# Fitting a helical minibinder to a C-type lectin domain

A polar protein surface is already well served by water. To occupy it, a binder must replace the hydrogen bonds it displaces and accommodate acidic and basic side chains lying close together. Such is the problem at this site on a C-type lectin domain-containing protein from the fish group Percomorphaceae.

The target sequence, which may be one domain of the protein: MALAGAAVLSEAAPEEGELVLSEAAPVEDELAESPSSNACSDNWTEFDGRCFQYVPKELSWAKAEKNCQSMGAHLASVHSTAEHNEIQKIIIDASQKLKETWIGGSDAHEVGEWFWSDGSHFDYNDWCAGEPSVQEAQRCLQINYTEDKCWDNIECSTERPSVCFKDAEDFRDVCVHACVQNI

The starting minibinder, 68 residues long: GRHDDDDDDFFRDLVREVFYAFLDILDIIEEAIENGDLDDDTRRDIQHLIRRLRKLAYRIIDEILDSQ

The predicted pose of the binder on its target:
């Protein structure tokens, strides 16, 4: 749901609807404190060292991946049931429904050989019964197909919302280490 | 009146929280049976039940949110 609210905003600026880790937890002084966490920035939800974001703009798979990359991310890869469930929670929180959504799987290079766009091993799946299809045009992975909300492959040109992910920033790799050390 | 509107928002948030807690519990159980000392047949039966419960939970939450 785009920014329809943008025109009718008079609203209680829902600005705080996404305060995952920076809730006005009044411990303010510790604004520089949350150092041990590989915290995600605003609008990203952290789970198990990874940051996830639902993108409601409907795009083809390739454009969705490029959109994630513009944010330093990739379409999400899934490696466990727990990660799958967390992605579902993110989709429900953002859209109030388990919508069919792009994640990073594709077998466009060779039918039946699935890869995640982030380069990680394709070692988990939740395919719906009868999926994936070997039909030539259906080379990209969506979740929440059918009432079982399982995985399906469809034409990559189909426009869908997406879930992006990136690794939570490591203190050793980011200025946070240097900033915390601003000694 | 307005009181009813606040109750609706509260109800929706509660339903979402219960749904999330249920999924979290299923994840904990699944990890425990994978790491536990159950025999293979029992482990598979419980895993199958967990999968069925997850599917049911997804259908229920989608129906509840769709009714709004």

All structures and binding effects here are computed predictions, and experiments might show otherwise. Each round mutates the incumbent, the best design so far, and only an improvement replaces it. Mutated positions always belong to the binder.

## Along the binder's helices

Round 1 changes A to G at position 21, in the first helix. The starting design has no reliable placement on the target, so its residues have no assignable partners. The variant is predicted to bind less tightly than the incumbent, and its placement is also uncertain. Glycine's flexibility may destabilize the helix.

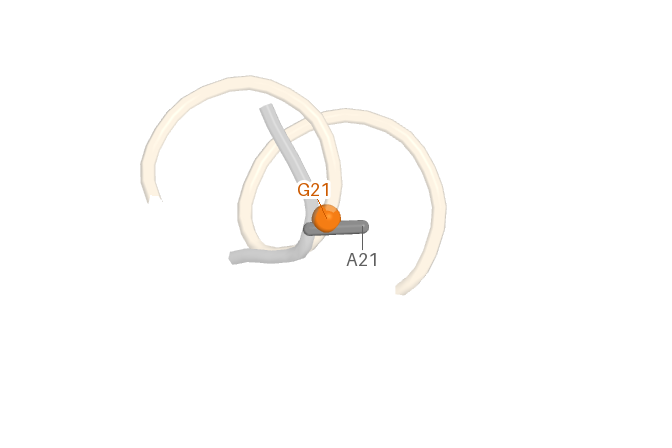
A to G at position 21, with the old binder laid onto the new pose, the old side chain gray and the new orange; target residues, otherwise blue, are too distant to draw. Only one of the repeated predictions is pictured each time, with dashes for its possible hydrogen bonds; the text counts only contacts that most of the models share.

Round 2 changes K to N at position 55, in the second helix. With asparagine in place, the binder is expected to bind worse. No dependable contacts emerge, though the lost charge or asparagine's low helix propensity could be responsible.

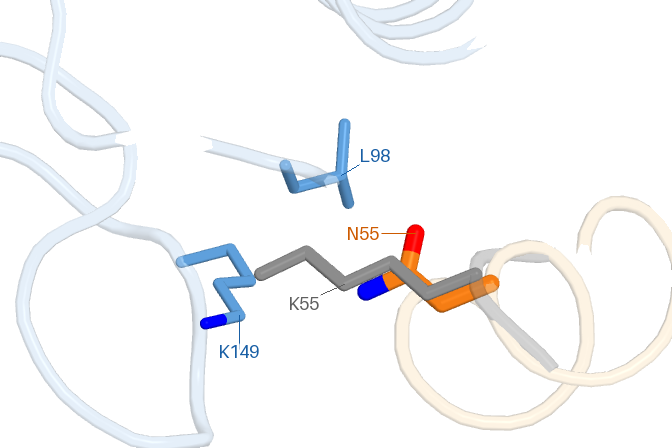
K to N at position 55, with the old binder overlaid on the new pose beside target L98 and K149.

Round 3 combines F to H at position 19 with R to K at position 59, one in each helix. The modelled interaction weakens. The pose remains unsettled, and the effect of a more polar ring cannot be separated from that of losing a guanidinium group.

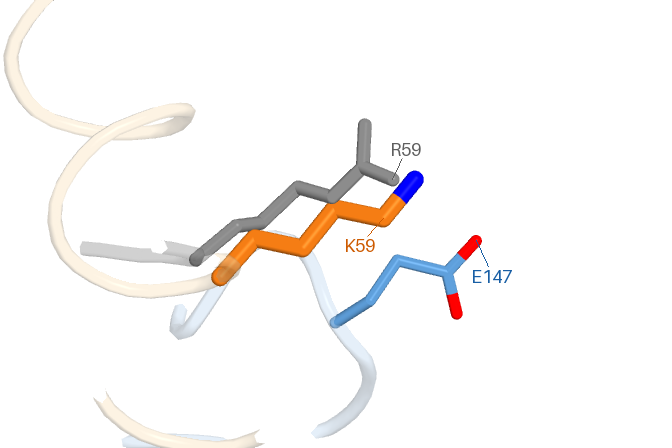
R to K at position 59, with target E147.

## Position 58 and its neighbours in the second helix

Round 4 pairs Y to M at position 58 with L to A at position 65. Together the mutations compromise predicted affinity. Both remove bulk that might support packing, but there is no trustworthy complex in which to check this.

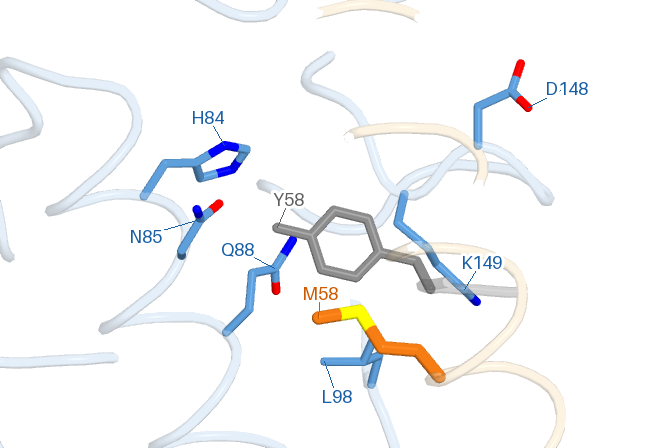
Y to M at position 58, among target H84, N85, Q88, L98, D148 and K149.

Round 5 changes Y to T at position 58 alone. This variant is computed to bind less tightly than the incumbent. Its contacts are unresolved, but threonine's short, branched side chain offers less reach than tyrosine and generally suits helices poorly.

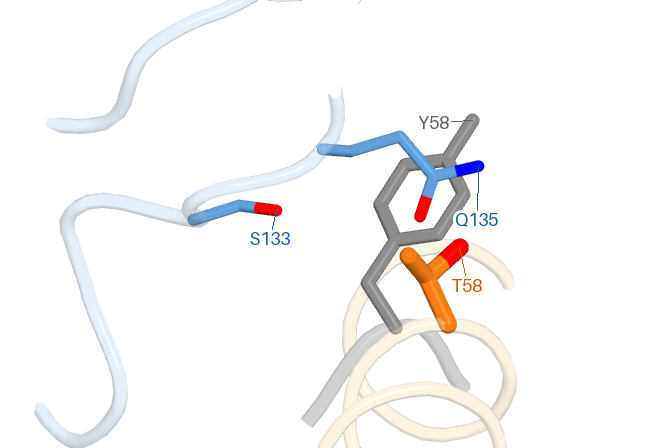
Y to T at position 58, with the old binder overlaid on the new pose near target S133 and Q135.

Round 6 makes R to Q at position 54 and K to Y at position 55. With both in place, the binder is expected to bind worse. Removing two positive charges from an already acidic binder may matter, although the uncertain geometry implicates neither mutation in particular.

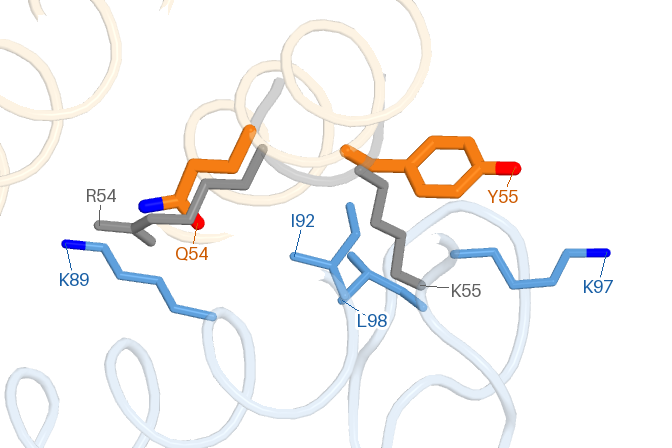
R to Q at position 54 and K to Y at position 55, with the old binder overlaid on the new pose near target K89, I92, K97 and L98.

Round 7 changes Y to Q at position 58. The predicted interaction is weakened, again without a settled pose. Glutamine can form hydrogen bonds and suits a helix, so the results at this position suggest that tyrosine's ring or reach matters.

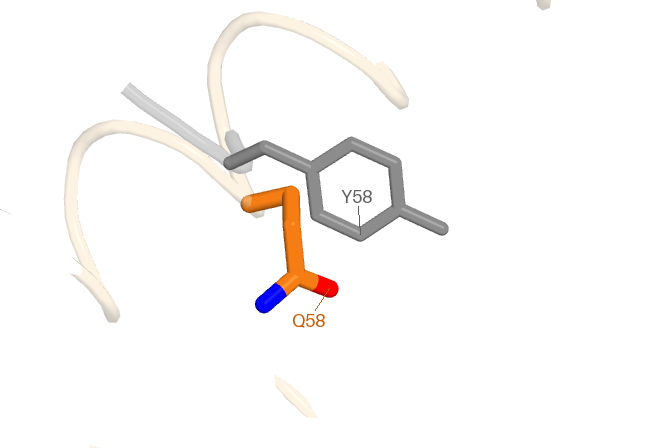
Y to Q at position 58, with the old binder overlaid on the new pose and no target residue within drawing range.

## Positions across both helices

Round 8 combines F to W at position 19 with K to T at position 55. The pair lowers predicted affinity. A larger ring in the first helix or a branched residue in the second could be the cause, and no reliable contacts distinguish them.

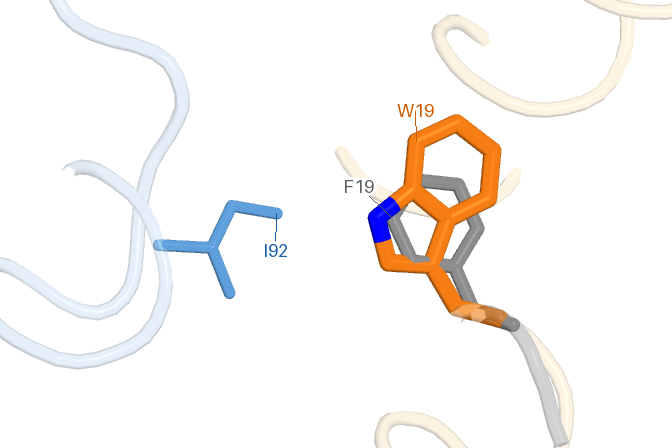
F to W at position 19, with target I92.

Round 9 makes Y to R at position 20, in the first helix, and D to Q at position 62, in the second. The variant is predicted to bind less tightly than the incumbent, still the starting design. Both mutations make the binder less negative, but its ill-defined placement leaves the result unexplained.

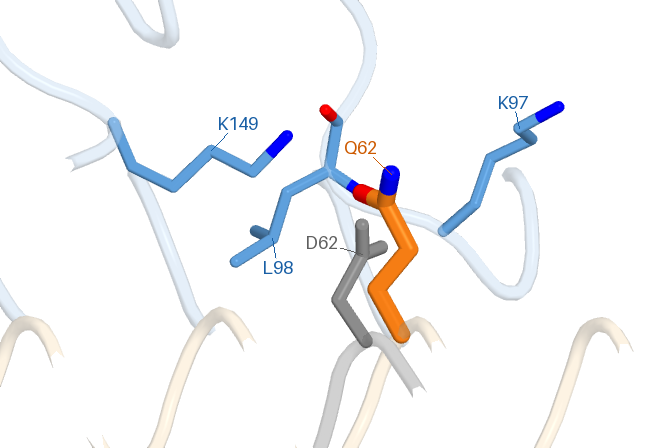
D to Q at position 62, with target K97, L98 and K149.

Round 10 makes L to V at position 14, in the first helix, and R to K at position 51, in the second. With these in place, the binder is expected to bind better, and both are carried forward.

The complex now has a credible pose. Binder K51 forms a salt bridge with target D126, while binder V14 has no consistent partner. The lysine is therefore the likelier contributor, perhaps through a better fit to the carboxylate, but neither mutation is tested alone.

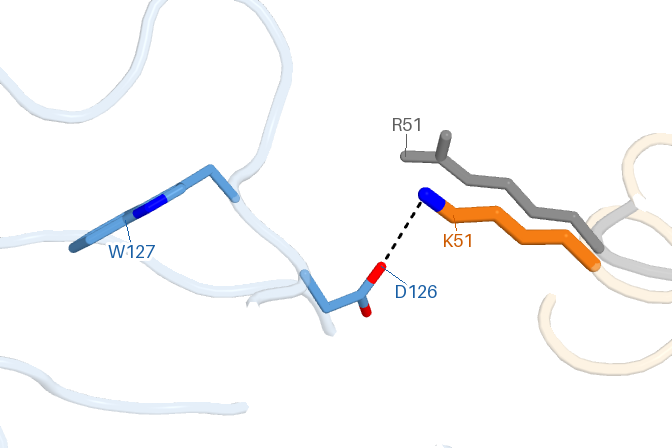
R to K at position 51, with target D126 and W127.

## The target helix and its adjoining loop

Round 11 changes D to N at position 27, in the first helix, and D to L at position 66, in the terminal loop. Binder D27 rests against target A82 and hydrogen bonds to target N85, while binder D66 forms a salt bridge with target K97. The modelled interaction is roughly preserved, so the incumbent stays.

The asparagine only grazes target T81, A82 and N85, and the leucine lies against target K97. The lost polar contacts may be worth little, or packing along the lysine's hydrocarbon stem may compensate.

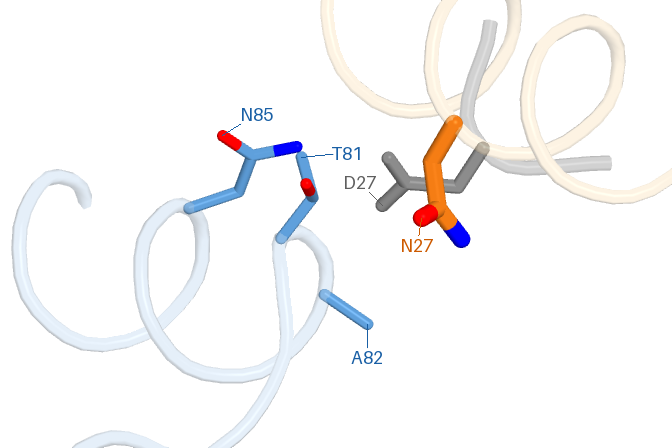
D to N at position 27, with target T81, A82 and N85.

Round 12 makes R to E at position 54 and D to E at position 66. The arginine touches target T81, and the aspartate pairs with target K97. The mutations leave predicted affinity about unchanged and are not kept.

Binder E54 hydrogen bonds to target N85, while binder E66 makes no lasting contact. The salt bridge from position 66 has now vanished twice without evident net cost, suggesting that it contributes little, as is common for exposed ion pairs.

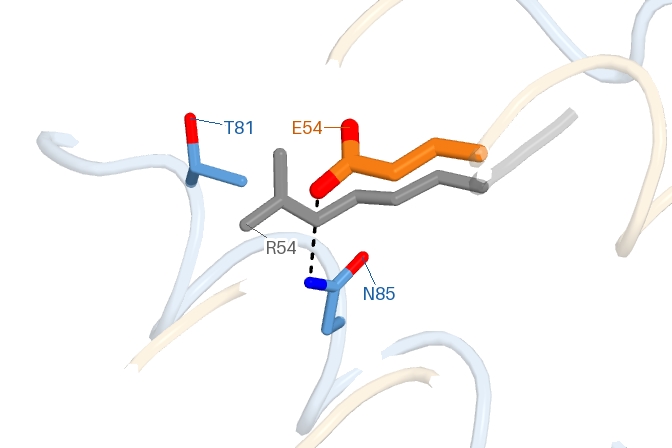
R to E at position 54, with target T81 and N85.

Round 13 changes Y to F at position 20. The tyrosine lies against target K89 and D93, hydrogen bonding to D93 and to the backbone of K89. The variant is predicted to bind less tightly than the incumbent, and it can no longer be placed with confidence. Since only a hydroxyl is removed, that group probably helps locate the binder on the target helix.

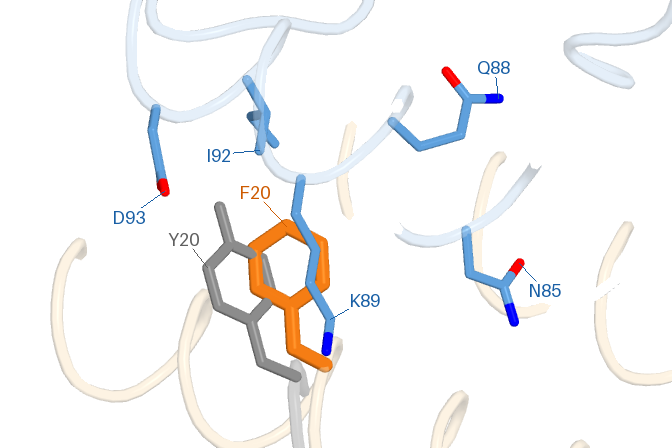
Y to F at position 20, with target N85, Q88, K89, I92 and D93.

## The target's acidic loops

Round 14 changes K to H at position 55, where the lysine leans against target D148. With histidine in place, the binder is expected to bind far better, and it becomes the incumbent.

Binder H55 hydrogen bonds to target D126 and the backbone of target D148, and packs against target C150. Nearby, binder R54 gains a salt bridge with target D126, and binder Y58 gains packing and a hydrogen bond with target H84. The compact imidazole ring plausibly holds its polar atoms in a geometry that seats the whole helix. Asparagine here lowers predicted binding, as do the pairs containing tyrosine or threonine, so polarity or a ring alone seems insufficient, although those rounds use the starting design.

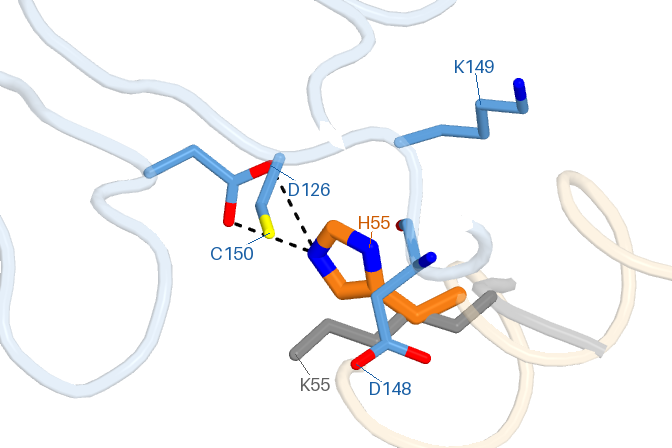
K to H at position 55, with target D126, D148, K149 and C150.

## The start of the target helix and outlying binder positions

Round 15 combines D to A at position 27 with L to E at position 49, in the second helix. The aspartate touches target A82 and hydrogen bonds to target N85, while the leucine has no regular target partner. The predicted interaction is strengthened, and both mutations enter the incumbent.

Binder A27 keeps the contact with target A82, and binder E49 stays out of the interface. The backbone of binder L23 gains a hydrogen bond to target N85, though L23 loses its packing with target K89. Binder E30 hydrogen bonds to target T81, and the bridge from binder K51 to target D126 reappears. A small, helix-favoring alanine may allow a closer fit than aspartate or asparagine, but an indirect benefit from the glutamate is also possible.

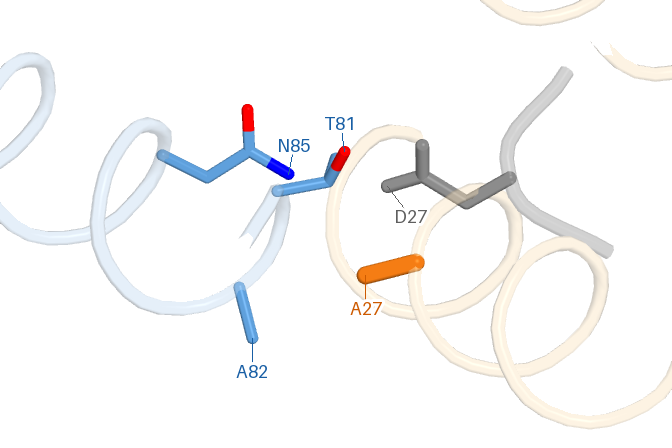
D to A at position 27, with target T81, A82 and N85.

Round 16 makes D to G at position 37, in the loop between the helices, and Y to F at position 58. The aspartate has no stable target contact. The tyrosine hydrogen bonds to target H84 and N85 and nestles among target H84, Q88, L98 and K149. The mutations compromise predicted affinity and are discarded.

Phenylalanine still touches target Q88, L98 and K149 but loses the contacts with target H84 and N85. Binder R54 hydrogen bonds to those residues instead, giving up its bridge to target D126. The missing hydroxyl is a plausible cause, though a more flexible loop may contribute.

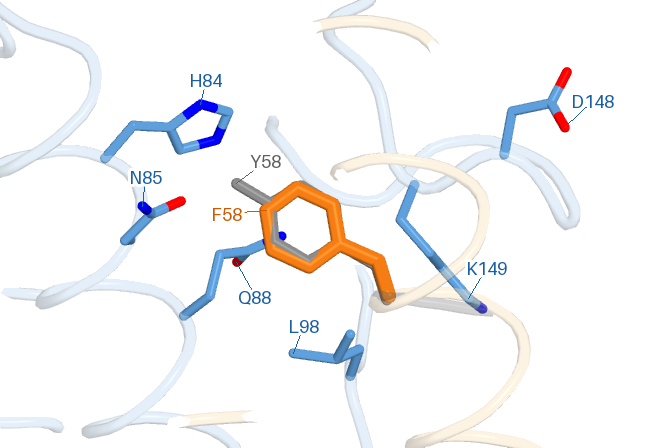
Y to F at position 58, among target H84, N85, Q88, L98, D148 and K149.

Round 17 changes D to R at position 13 and I to L at position 29, both in the first helix and neither in steady contact with the target. The variant is predicted to bind about as tightly as the incumbent, which stays. Neither new side chain engages the target, which probably explains why even a charge reversal is tolerated.

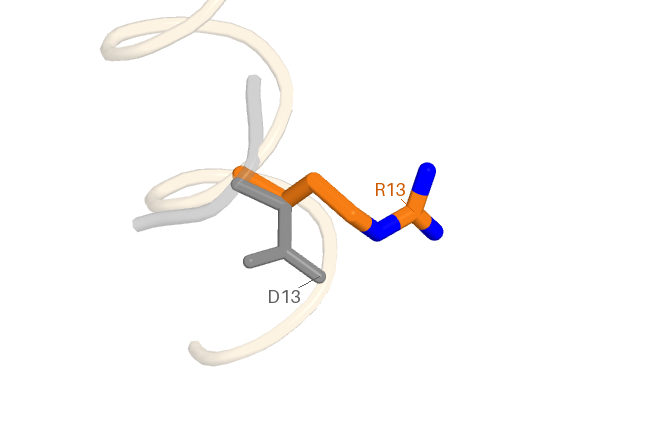
D to R at position 13, with no target residue near enough to draw.

## The whole interface

The best design comes from round 15. It carries V14, A27, E49, K51 and H55, has a confidently modelled interface, and is predicted to bind far better than the start.

Its sequence: GRHDDDDDDFFRDVVREVFYAFLDILAIIEEAIENGDLDDDTRRDIQHEIKRLRHLAYRIIDEILDSQ

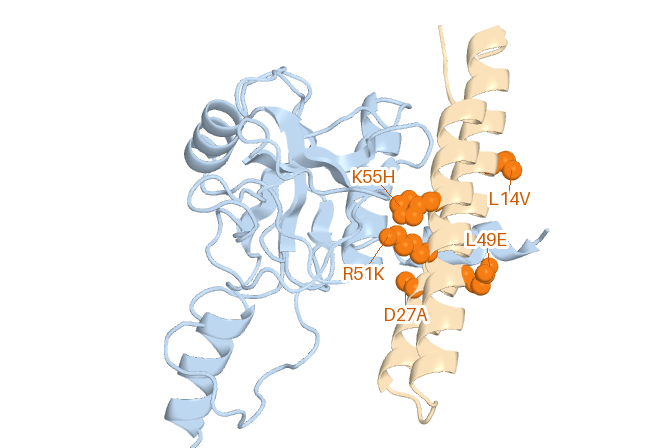
The final complex, with the target pale blue, the binder pale orange and the side chains that differ from the start as orange spheres.

The predictions favor rings that both pack and hydrogen bond. The clearest cases are histidine at position 55, among target D126, D148 and C150, and tyrosine at position 20, against target K89 and D93. Tyrosine at position 58, reaching target H84 and N85, fares better than every replacement tried. Alanine at position 27 and lysine at position 51 are also favored, though only on evidence from paired mutations.

Around these positions, the modelled interface matches charges. Binder K51 and R54 meet target D126, binder R16 meets target D93, and binder R59 meets target E147. Binder D24 pairs with target K89, and binder D62 with target K97 and K149, while binder I61 adds nonpolar packing against target I92. The individual worth of these contacts is untested, as is the cost of placing binder D24 near target E86 and binder E63 near target E147.

Positions 13, 29 and 66 appear tolerant. The predictions disfavor glycine at helical position 21, asparagine at position 55, and replacing either interface tyrosine, even with a ring that lacks only the hydroxyl.